The target is an acyl dehydratase from an Actinomycetes bacterium. The site considered here spans several helices, a strand and the loops around them, and has both nonpolar and charged side chains.

Target sequence: MSPDTSSFPAVTDTVTQAEIDVYAELSTDFNPLHVDPEAAAASEFGGIIAHGPIALHAFFRAATQWLGTEAAPAGSNIRITYRAPTRPGDRITCRLVEASETEPGHFEVSAECVNQDETVVVSIAATLVAA

The starting design, a 67-residue minibinder: QKKKTKKEIYKEFYKRVSWPANGLIKENPVEITIEYSGLSPELIAAVEASSGISFEEIKKRLKEELQ

This is the structural model for those sequences.
Amino acid sequence: MSPDTSSFPAVTDTVTQAEIDVYAELSTDFNPLHVDPEAAAASEFGGIIAHGPIALHAFFRAATQWLGTEAAPAGSNIRITYRAPTRPGDRITCRLVEASETEPGHFEVSAECVNQDETVVVSIAATLVAA
Amino acid sequence: QKKKTKKEIYKEFYKRVSWPANGLIKENPVEITIEYSGLSPELIAAVEASSGISFEEIKKRLKEELQ
Repeated sequence: MSPDTSSFPAVTDTVTQAEIDVYAELSTDFNPLHVDPEAAAASEFGGIIAHGPIALHAFFRAATQWLGTEAAPAGSNIRITYRAPTRPGDRITCRLVEASETEPGHFEVSAECVNQDETVVVSIAATLVAA
Repeated sequence: QKKKTKKEIYKEFYKRVSWPANGLIKENPVEITIEYSGLSPELIAAVEASSGISFEEIKKRLKEELQ
């Protein structure tokens, strides 16, 4: 069954420092802005910021549930635009802006991950191939 | 209050990562394009440092840490 935009699940993730620290180890990205509260507080950001990809977890969870697969299928193309930083304690909600089936099994999708202040932190434009 | 161990933190992180199991991405990986809009040069540099590793590689490393 082709997915319906109204059935896109509301997925919200709360970002924590513990998860940022895990991502730092996995990515080997230990930029002080992510892992050193004192350095981050002295920076233009005034505090810790998360690695960019952490905001995407909500989109991938929502898309997985929506499409009924555990993955963006092989052949999909995903364009990610980072628009604002994410901070420890932020609640990130992914929502679908638009989706259409352009040919059988191929979906054009526009989504946004938004924080508790209604700020878009990342936009996603994707061509998803349903398995 | 007891502090969580590294393994407990990895397990909690794993529960939140909802990207594909290895069997769903075979020899035809997802293509990802990264763009930035309205970000300071310092923020772009911070995001670029972590954007150089694929989601498949992150998933692989997470599985290794949980073994």

Every structure and binding outcome described here comes from prediction, and none from experiment. Each mutant is made from the best design so far, called the reference, and is compared with it. The first reference is the starting design, which cannot be placed on the target with confidence.

## Glutamine at position 30

With glutamine in place of Val30, in a binder loop, predicted binding is weaker. A compact nonpolar side chain gives way to a longer, polar one, but neither design is placed reliably enough for contacts to explain the loss.

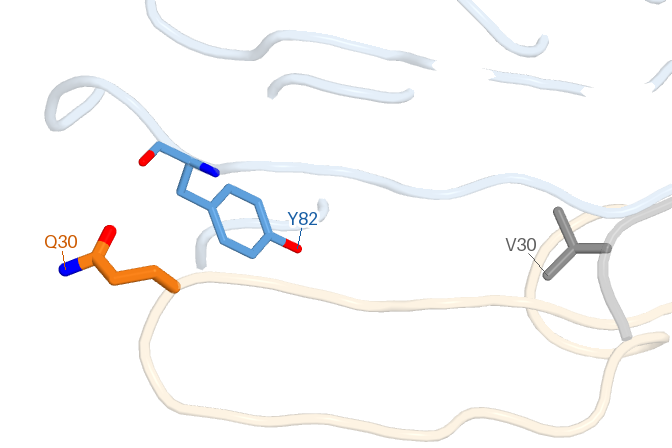
Glutamine (orange) in place of Val30 (gray), with target Tyr82 (blue) and the old binder overlaid on the new pose. Here and below, any dashes link polar atoms that lie close in one sampled model; the text counts only contacts that most of the models share.

## Alanine at position 37

Alanine in place of Ser37, in the loop after the binder's strand, leaves predicted binding about the same. Ala37 forms a backbone hydrogen bond with target Tyr82 and rests against target Arg83. Neither contact needs serine's hydroxyl, but there is no overall gain, so Ser37 stays.

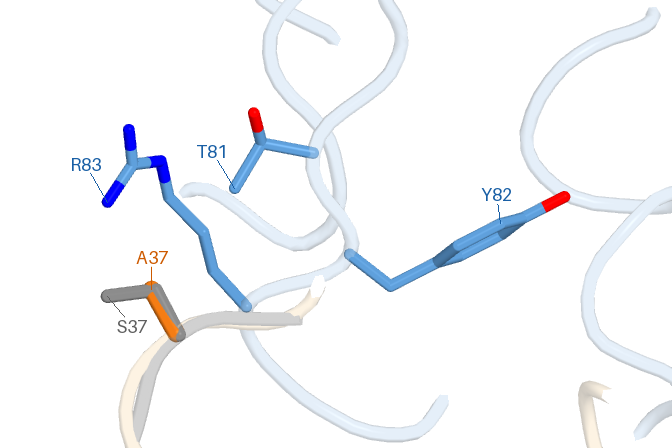
Alanine in place of Ser37, with target Thr81, Tyr82 and Arg83.

## Proline at position 55

The mutant with proline in place of Phe55, in the binder's third helix, is predicted to bind much like the reference. Both lack a dependable pose, so this says little about the value of the aromatic ring. Phe55 is retained.

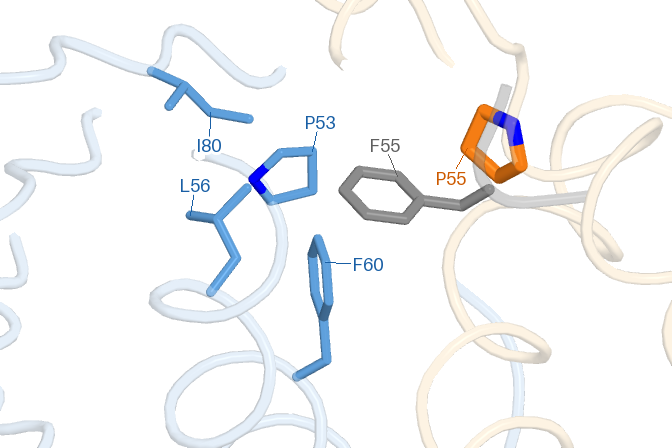
Proline in place of Phe55, with target Pro53, Leu56, Phe60 and Ile80.

## Leucine at position 33

Leucine in place of Thr33, in the binder's strand, weakens predicted binding. The binder's position remains uncertain, so contacts offer no explanation. Threonine branches at its beta carbon, a shape that favors strands, and losing that may matter.

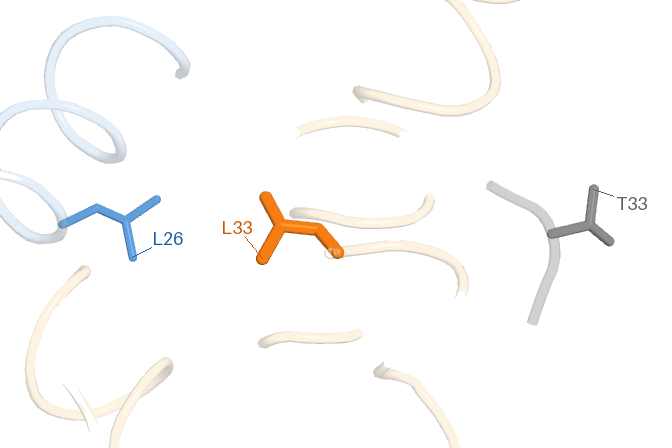
Leucine in place of Thr33, with target Leu26 and the old binder overlaid on the new pose.

## Asparagine at position 13

With asparagine in place of Phe13, in its first helix, the binder is predicted to bind more weakly. There is no trustworthy pose to interpret. Asparagine offers less nonpolar surface and is a poorer helix former, and either could contribute.

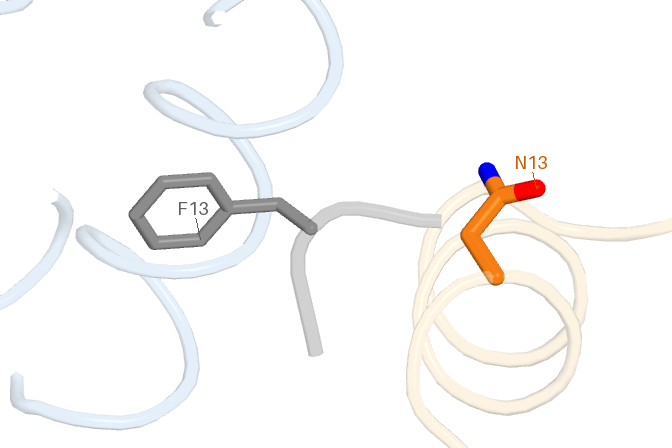
Asparagine in place of Phe13, with the old binder overlaid on the new pose and no target residue near enough to draw.

## Proline at position 33

Predicted binding is weaker with proline in place of the binder's Thr33. Again, no pose is reliable. Proline lacks the backbone NH used in strand pairing, but since leucine also does worse here, the shared cause may be the loss of a good strand former.

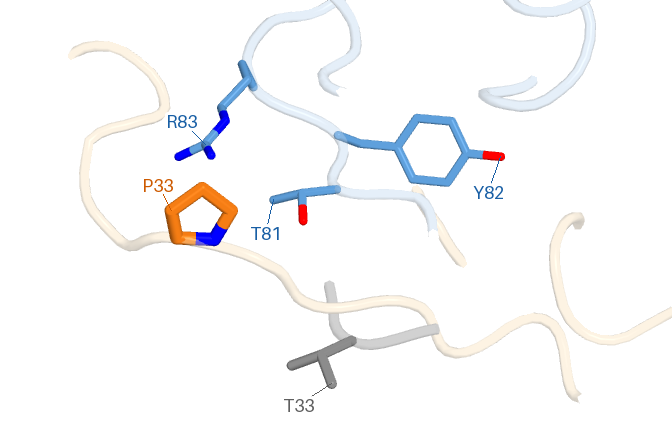
Proline in place of Thr33, with target Thr81, Tyr82 and Arg83 and the old binder overlaid on the new pose.

## Methionine at position 9

Methionine in place of Ile9, in the binder's first helix, makes no real difference to predicted binding. The flexible side chain only grazes target Ala18 and Val22, probably too little to anchor the helix. The mutation is not kept.

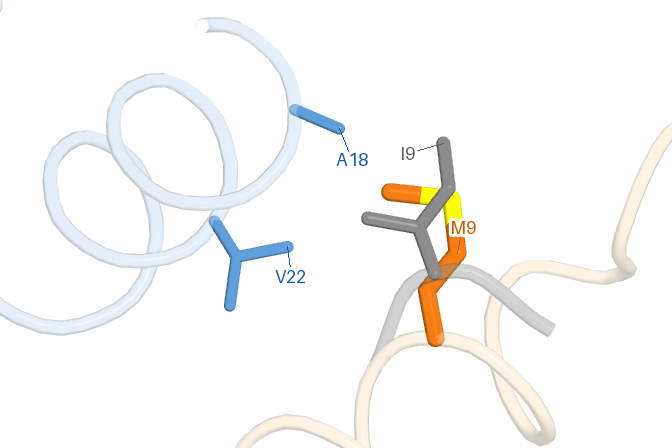
Methionine in place of Ile9, with target Ala18 and Val22.

## Histidine at position 21

With histidine in place of Ala21, also in the binder's first helix, predicted binding is essentially unchanged. Neither design settles convincingly on the target, so no role can be assigned to the added ring. Ala21 stays.

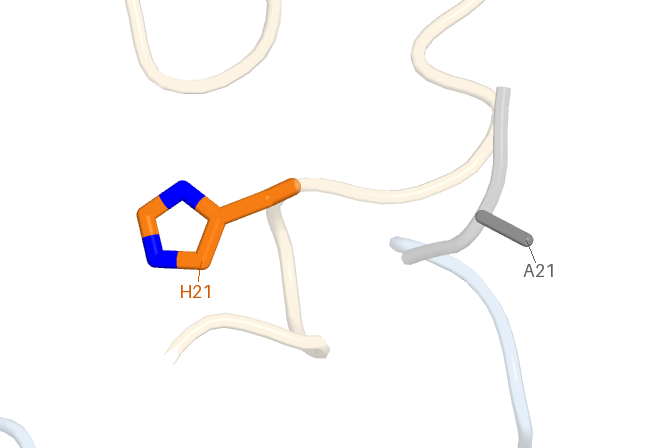
Histidine in place of Ala21, with the old binder overlaid on the new pose and no target residue near enough to draw.

## Lysine at position 61

Lysine in place of Arg61, in the binder's third helix, gives similar predicted binding. Lys61 lies against target Leu26 and hydrogen-bonds to its backbone. Both side chains are long, positive hydrogen-bond donors, which may make them interchangeable here. The starting design remains the reference.

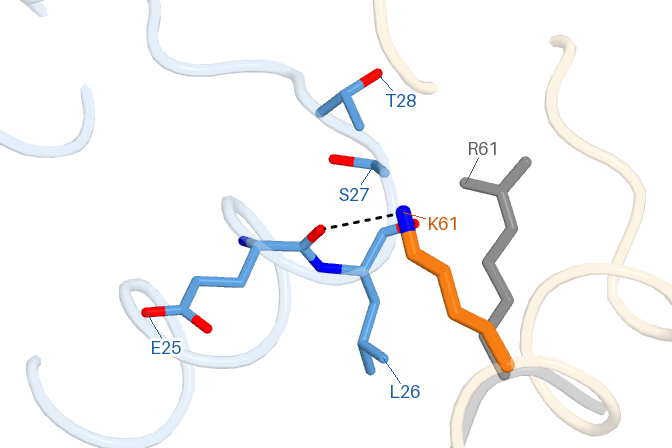
Lysine in place of Arg61, with target Glu25, Leu26, Ser27 and Thr28.

## Lysine at position 49

With lysine in place of Ala49, in the binder's second helix, predicted binding is stronger. Where the reference has no reliable placement, this mutant has a defined pose, with Lys49 against target Asp29. A long, positive side chain plausibly suits this acidic loop residue better than a methyl group does. The mutant becomes the reference.

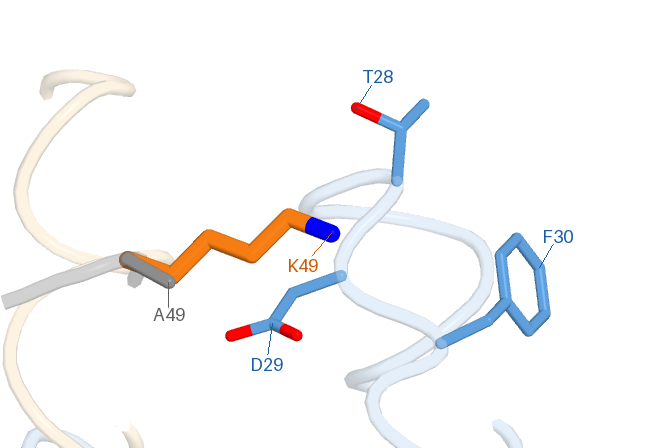
Lysine in place of Ala49, with target Thr28, Asp29 and Phe30.

## Glutamate at position 37

Glutamate in place of the binder's Ser37 makes predicted binding far weaker. In the reference, Ser37 pairs its backbone with target Tyr82 and hydrogen-bonds to target Arg83. Glutamate might seem a natural partner for that arginine, yet the mutant can no longer be placed with confidence. Since alanine is tolerated in the starting design, small size may matter more here than complementary charge.

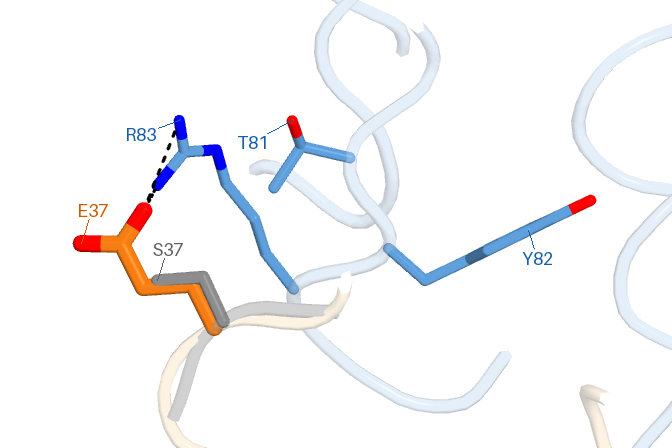
Glutamate in place of Ser37, with target Thr81, Tyr82 and Arg83.

## Glutamine at position 31

The mutant with glutamine in place of Glu31, in the binder's strand, is predicted to bind more weakly. Backbone hydrogen bonds to target Ser76 and Ile78 persist, but a hydrogen bond to target Asn77 becomes simple packing. The charged carboxylate may be the better acceptor for that asparagine. Contacts also shift elsewhere, with binder Ile9 leaving target Glu19 and binder Tyr10 bonding to target Glu25, so the cause may not be purely local.

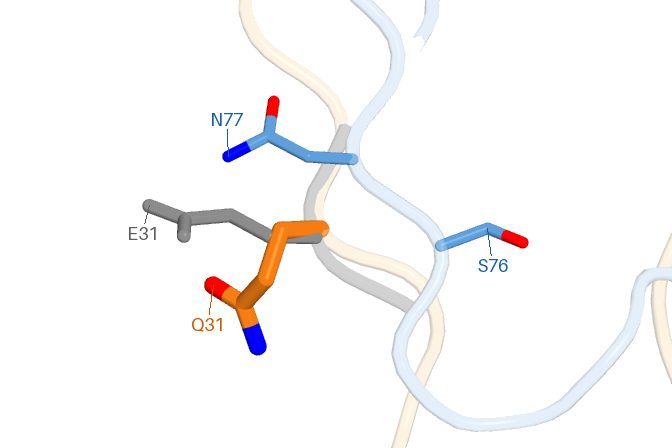
Glutamine in place of Glu31, with target Ser76 and Asn77.

## Isoleucine at position 56

Isoleucine in place of Glu56, in the binder's third helix, weakens predicted binding. Neither residue touches the target consistently, so the effect seems indirect, perhaps because glutamate better suits a helix surface. Among other shifts, binder Ile9 and Phe13 lose contact with target Glu19, and binder Arg16 loses its salt bridge to target Asp13.

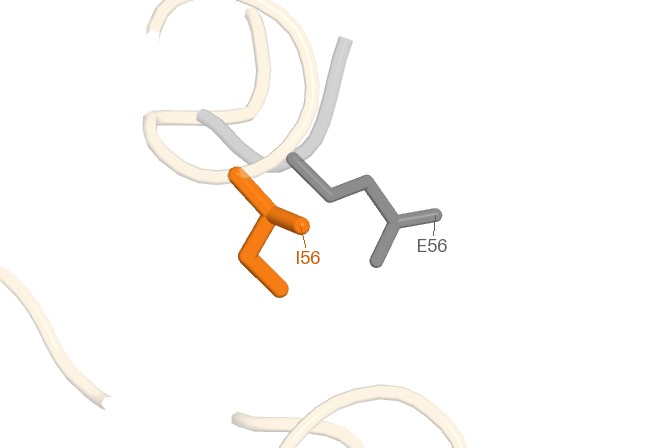
Isoleucine in place of Glu56, with no target residue near enough to draw.

## Phenylalanine at position 51

With phenylalanine in place of Ser51, in its second helix, the binder is predicted to bind more tightly. Serine makes no lasting contact, whereas the ring packs against target Pro53, Leu56 and Tyr82. Covering this largely nonpolar patch is the likely source of the gain. Elsewhere, binder Tyr10 reaches target Leu26, while a few contacts disappear, including binder Asn22's hydrogen bond to the backbone of target Glu70. Phe51 joins Lys49 in the reference.

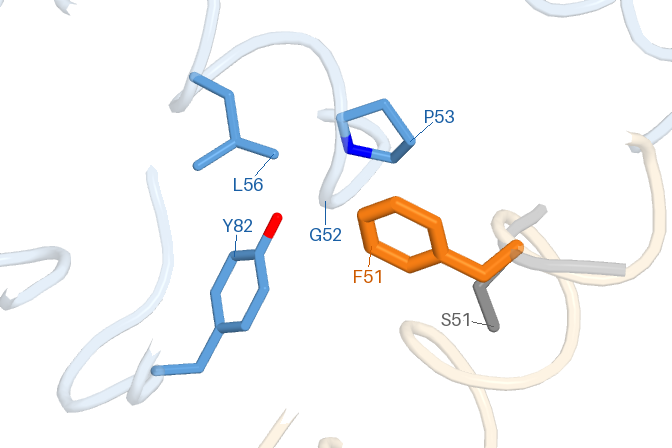
Phenylalanine in place of Ser51, with target Gly52, Pro53, Leu56 and Tyr82.

## Valine at position 20

Valine in place of Pro20, in the binder's first helix, makes predicted binding far stronger. Both residues sit against target Phe60, so that contact alone does not explain the gain. Valine restores a backbone NH and may let the helix form more regularly while keeping a nonpolar contact.

Further along the binder, Asn22 regains its bond to the backbone of target Glu70, and Lys26 meets target Ala74. The mutant comes out ahead despite losing binder Arg16's salt bridge to target Asp13, and binder Trp19's contacts with target Glu70 and the backbone of target Thr69. Val20 is carried forward.

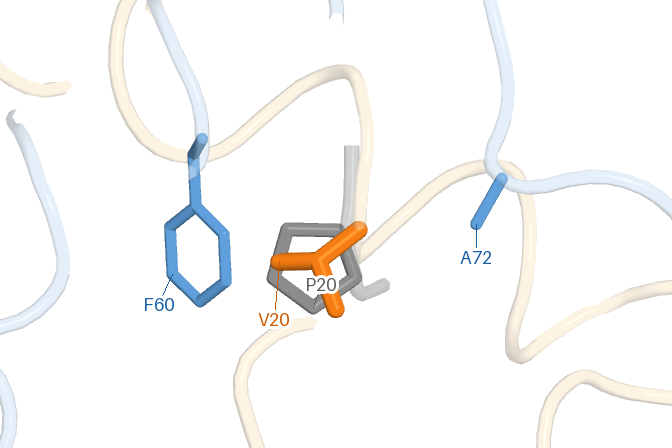
Valine in place of Pro20, with target Phe60 and Ala72.

## Valine at position 9

Predicted binding is weaker with valine in place of the binder's Ile9. Isoleucine spans Ala18, Glu19 and Val22 on a target helix, while valine, one carbon smaller, no longer reaches Ala18. Reach appears to matter, which also fits the longer methionine being tolerated in the starting design.

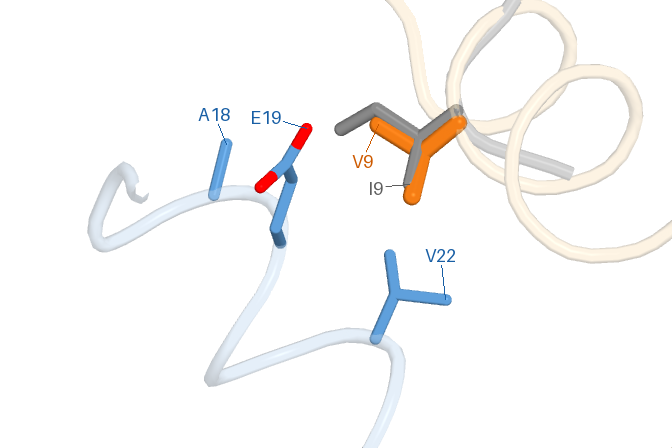
Valine in place of Ile9, with target Ala18, Glu19 and Val22.

## Proline at position 18

With proline in place of Ser18, in its first helix, the binder is predicted to bind far more weakly. Serine only brushes target Glu70, and proline has no consistent contact. The neighboring binder Trp19, however, loses its hydrogen bonds to target Thr69 and Ala72 and bonds to target Thr64 instead, while binder Asn22 lets go of target Glu70. Proline probably distorts the helix that positions these residues.

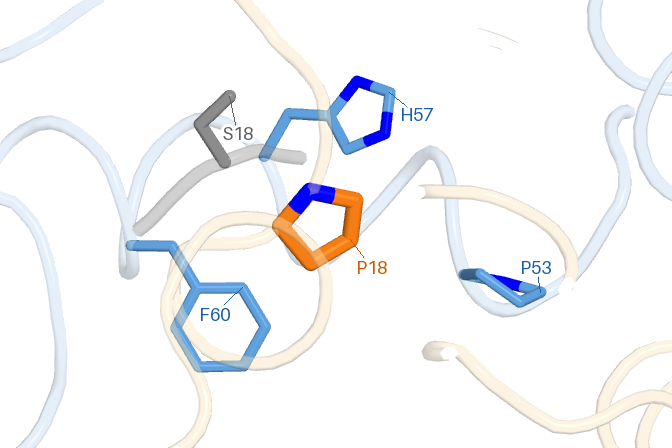
Proline in place of Ser18, with target Pro53, His57 and Phe60 and the old binder overlaid on the new pose.

## Methionine at position 30

Methionine in place of Val30, just before the binder's strand, leaves predicted binding far weaker. Both residues touch target Ala72, Ser76 and Ile78, and the only contact lost is a salt bridge from binder Lys4 to target Glu19, which hardly explains so large a drop. As glutamine also does worse here, the position may need a short, beta-branched side chain.

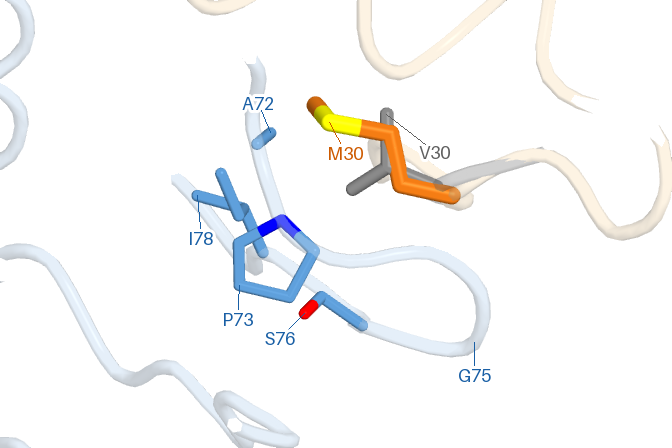
Methionine in place of Val30, with target Ala72, Pro73, Gly75, Ser76 and Ile78.

## Aspartate at position 42

With aspartate in place of Glu42, in the binder's second helix, predicted binding stays about level. The shorter side chain gives up packing against target Phe45, suggesting that this contact contributes little. Both acids lie near the like-charged target Glu44, so any repulsion probably remains. Glu42 is retained.

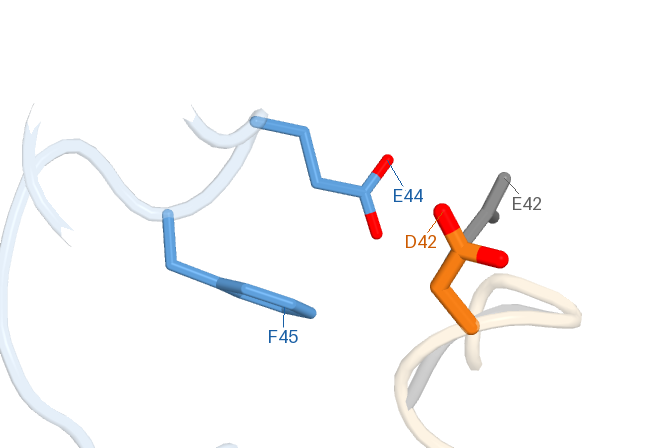
Aspartate in place of Glu42, with target Glu44 and Phe45.

## The resulting design

The best design overall has valine in place of Pro20, lysine in place of Ala49 and phenylalanine in place of Ser51. It is predicted to bind far more tightly than the starting design, and its interface is modelled with confidence.

Final sequence: QKKKTKKEIYKEFYKRVSWVANGLIKENPVEITIEYSGLSPELIAAVEKSFGISFEEIKKRLKEELQ

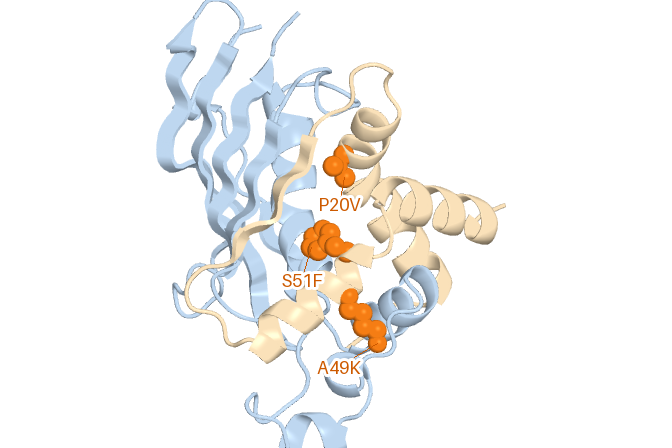
The whole final complex, with the target in pale blue, the binder in pale orange and the side chains that differ from the start as orange spheres.

## What this target wants from a binder

The predictions favor nonpolar side chains over the target's helices. A large aromatic at binder position 51 covers target Pro53, Leu56 and nearby Tyr82, valine at 20 meets target Phe60, and position 9 needs enough length to reach target Ala18. In the final model, binder Phe13 lies against target Val22, Tyr23 and His57, and binder Trp19 nestles among target Phe60, Leu67, Ala72 and Ile78, although no mutant tests that tryptophan directly.

They also favor a binder strand that pairs with the target's backbone, through binder positions 31, 33, 35 and 37 along target Ser76 to Tyr82. The preferred side chains in and around this strand are a compact valine at 30, glutamate at 31 for target Asn77, strand-forming threonine at 33 and something small at 37. On the binder's second helix, lysine is favored at 49, where it forms a salt bridge with target Asp29 in the final model.

The predictions argue against proline at binder positions 18, 20 and 33, longer side chains at 30, glutamate at 37, leucine at 33, and smaller replacements at 9 and 13. They also disfavor isoleucine in place of the binder's Glu56. Residues with little or no target contact deserve care, probably because they hold the contacting ones in position.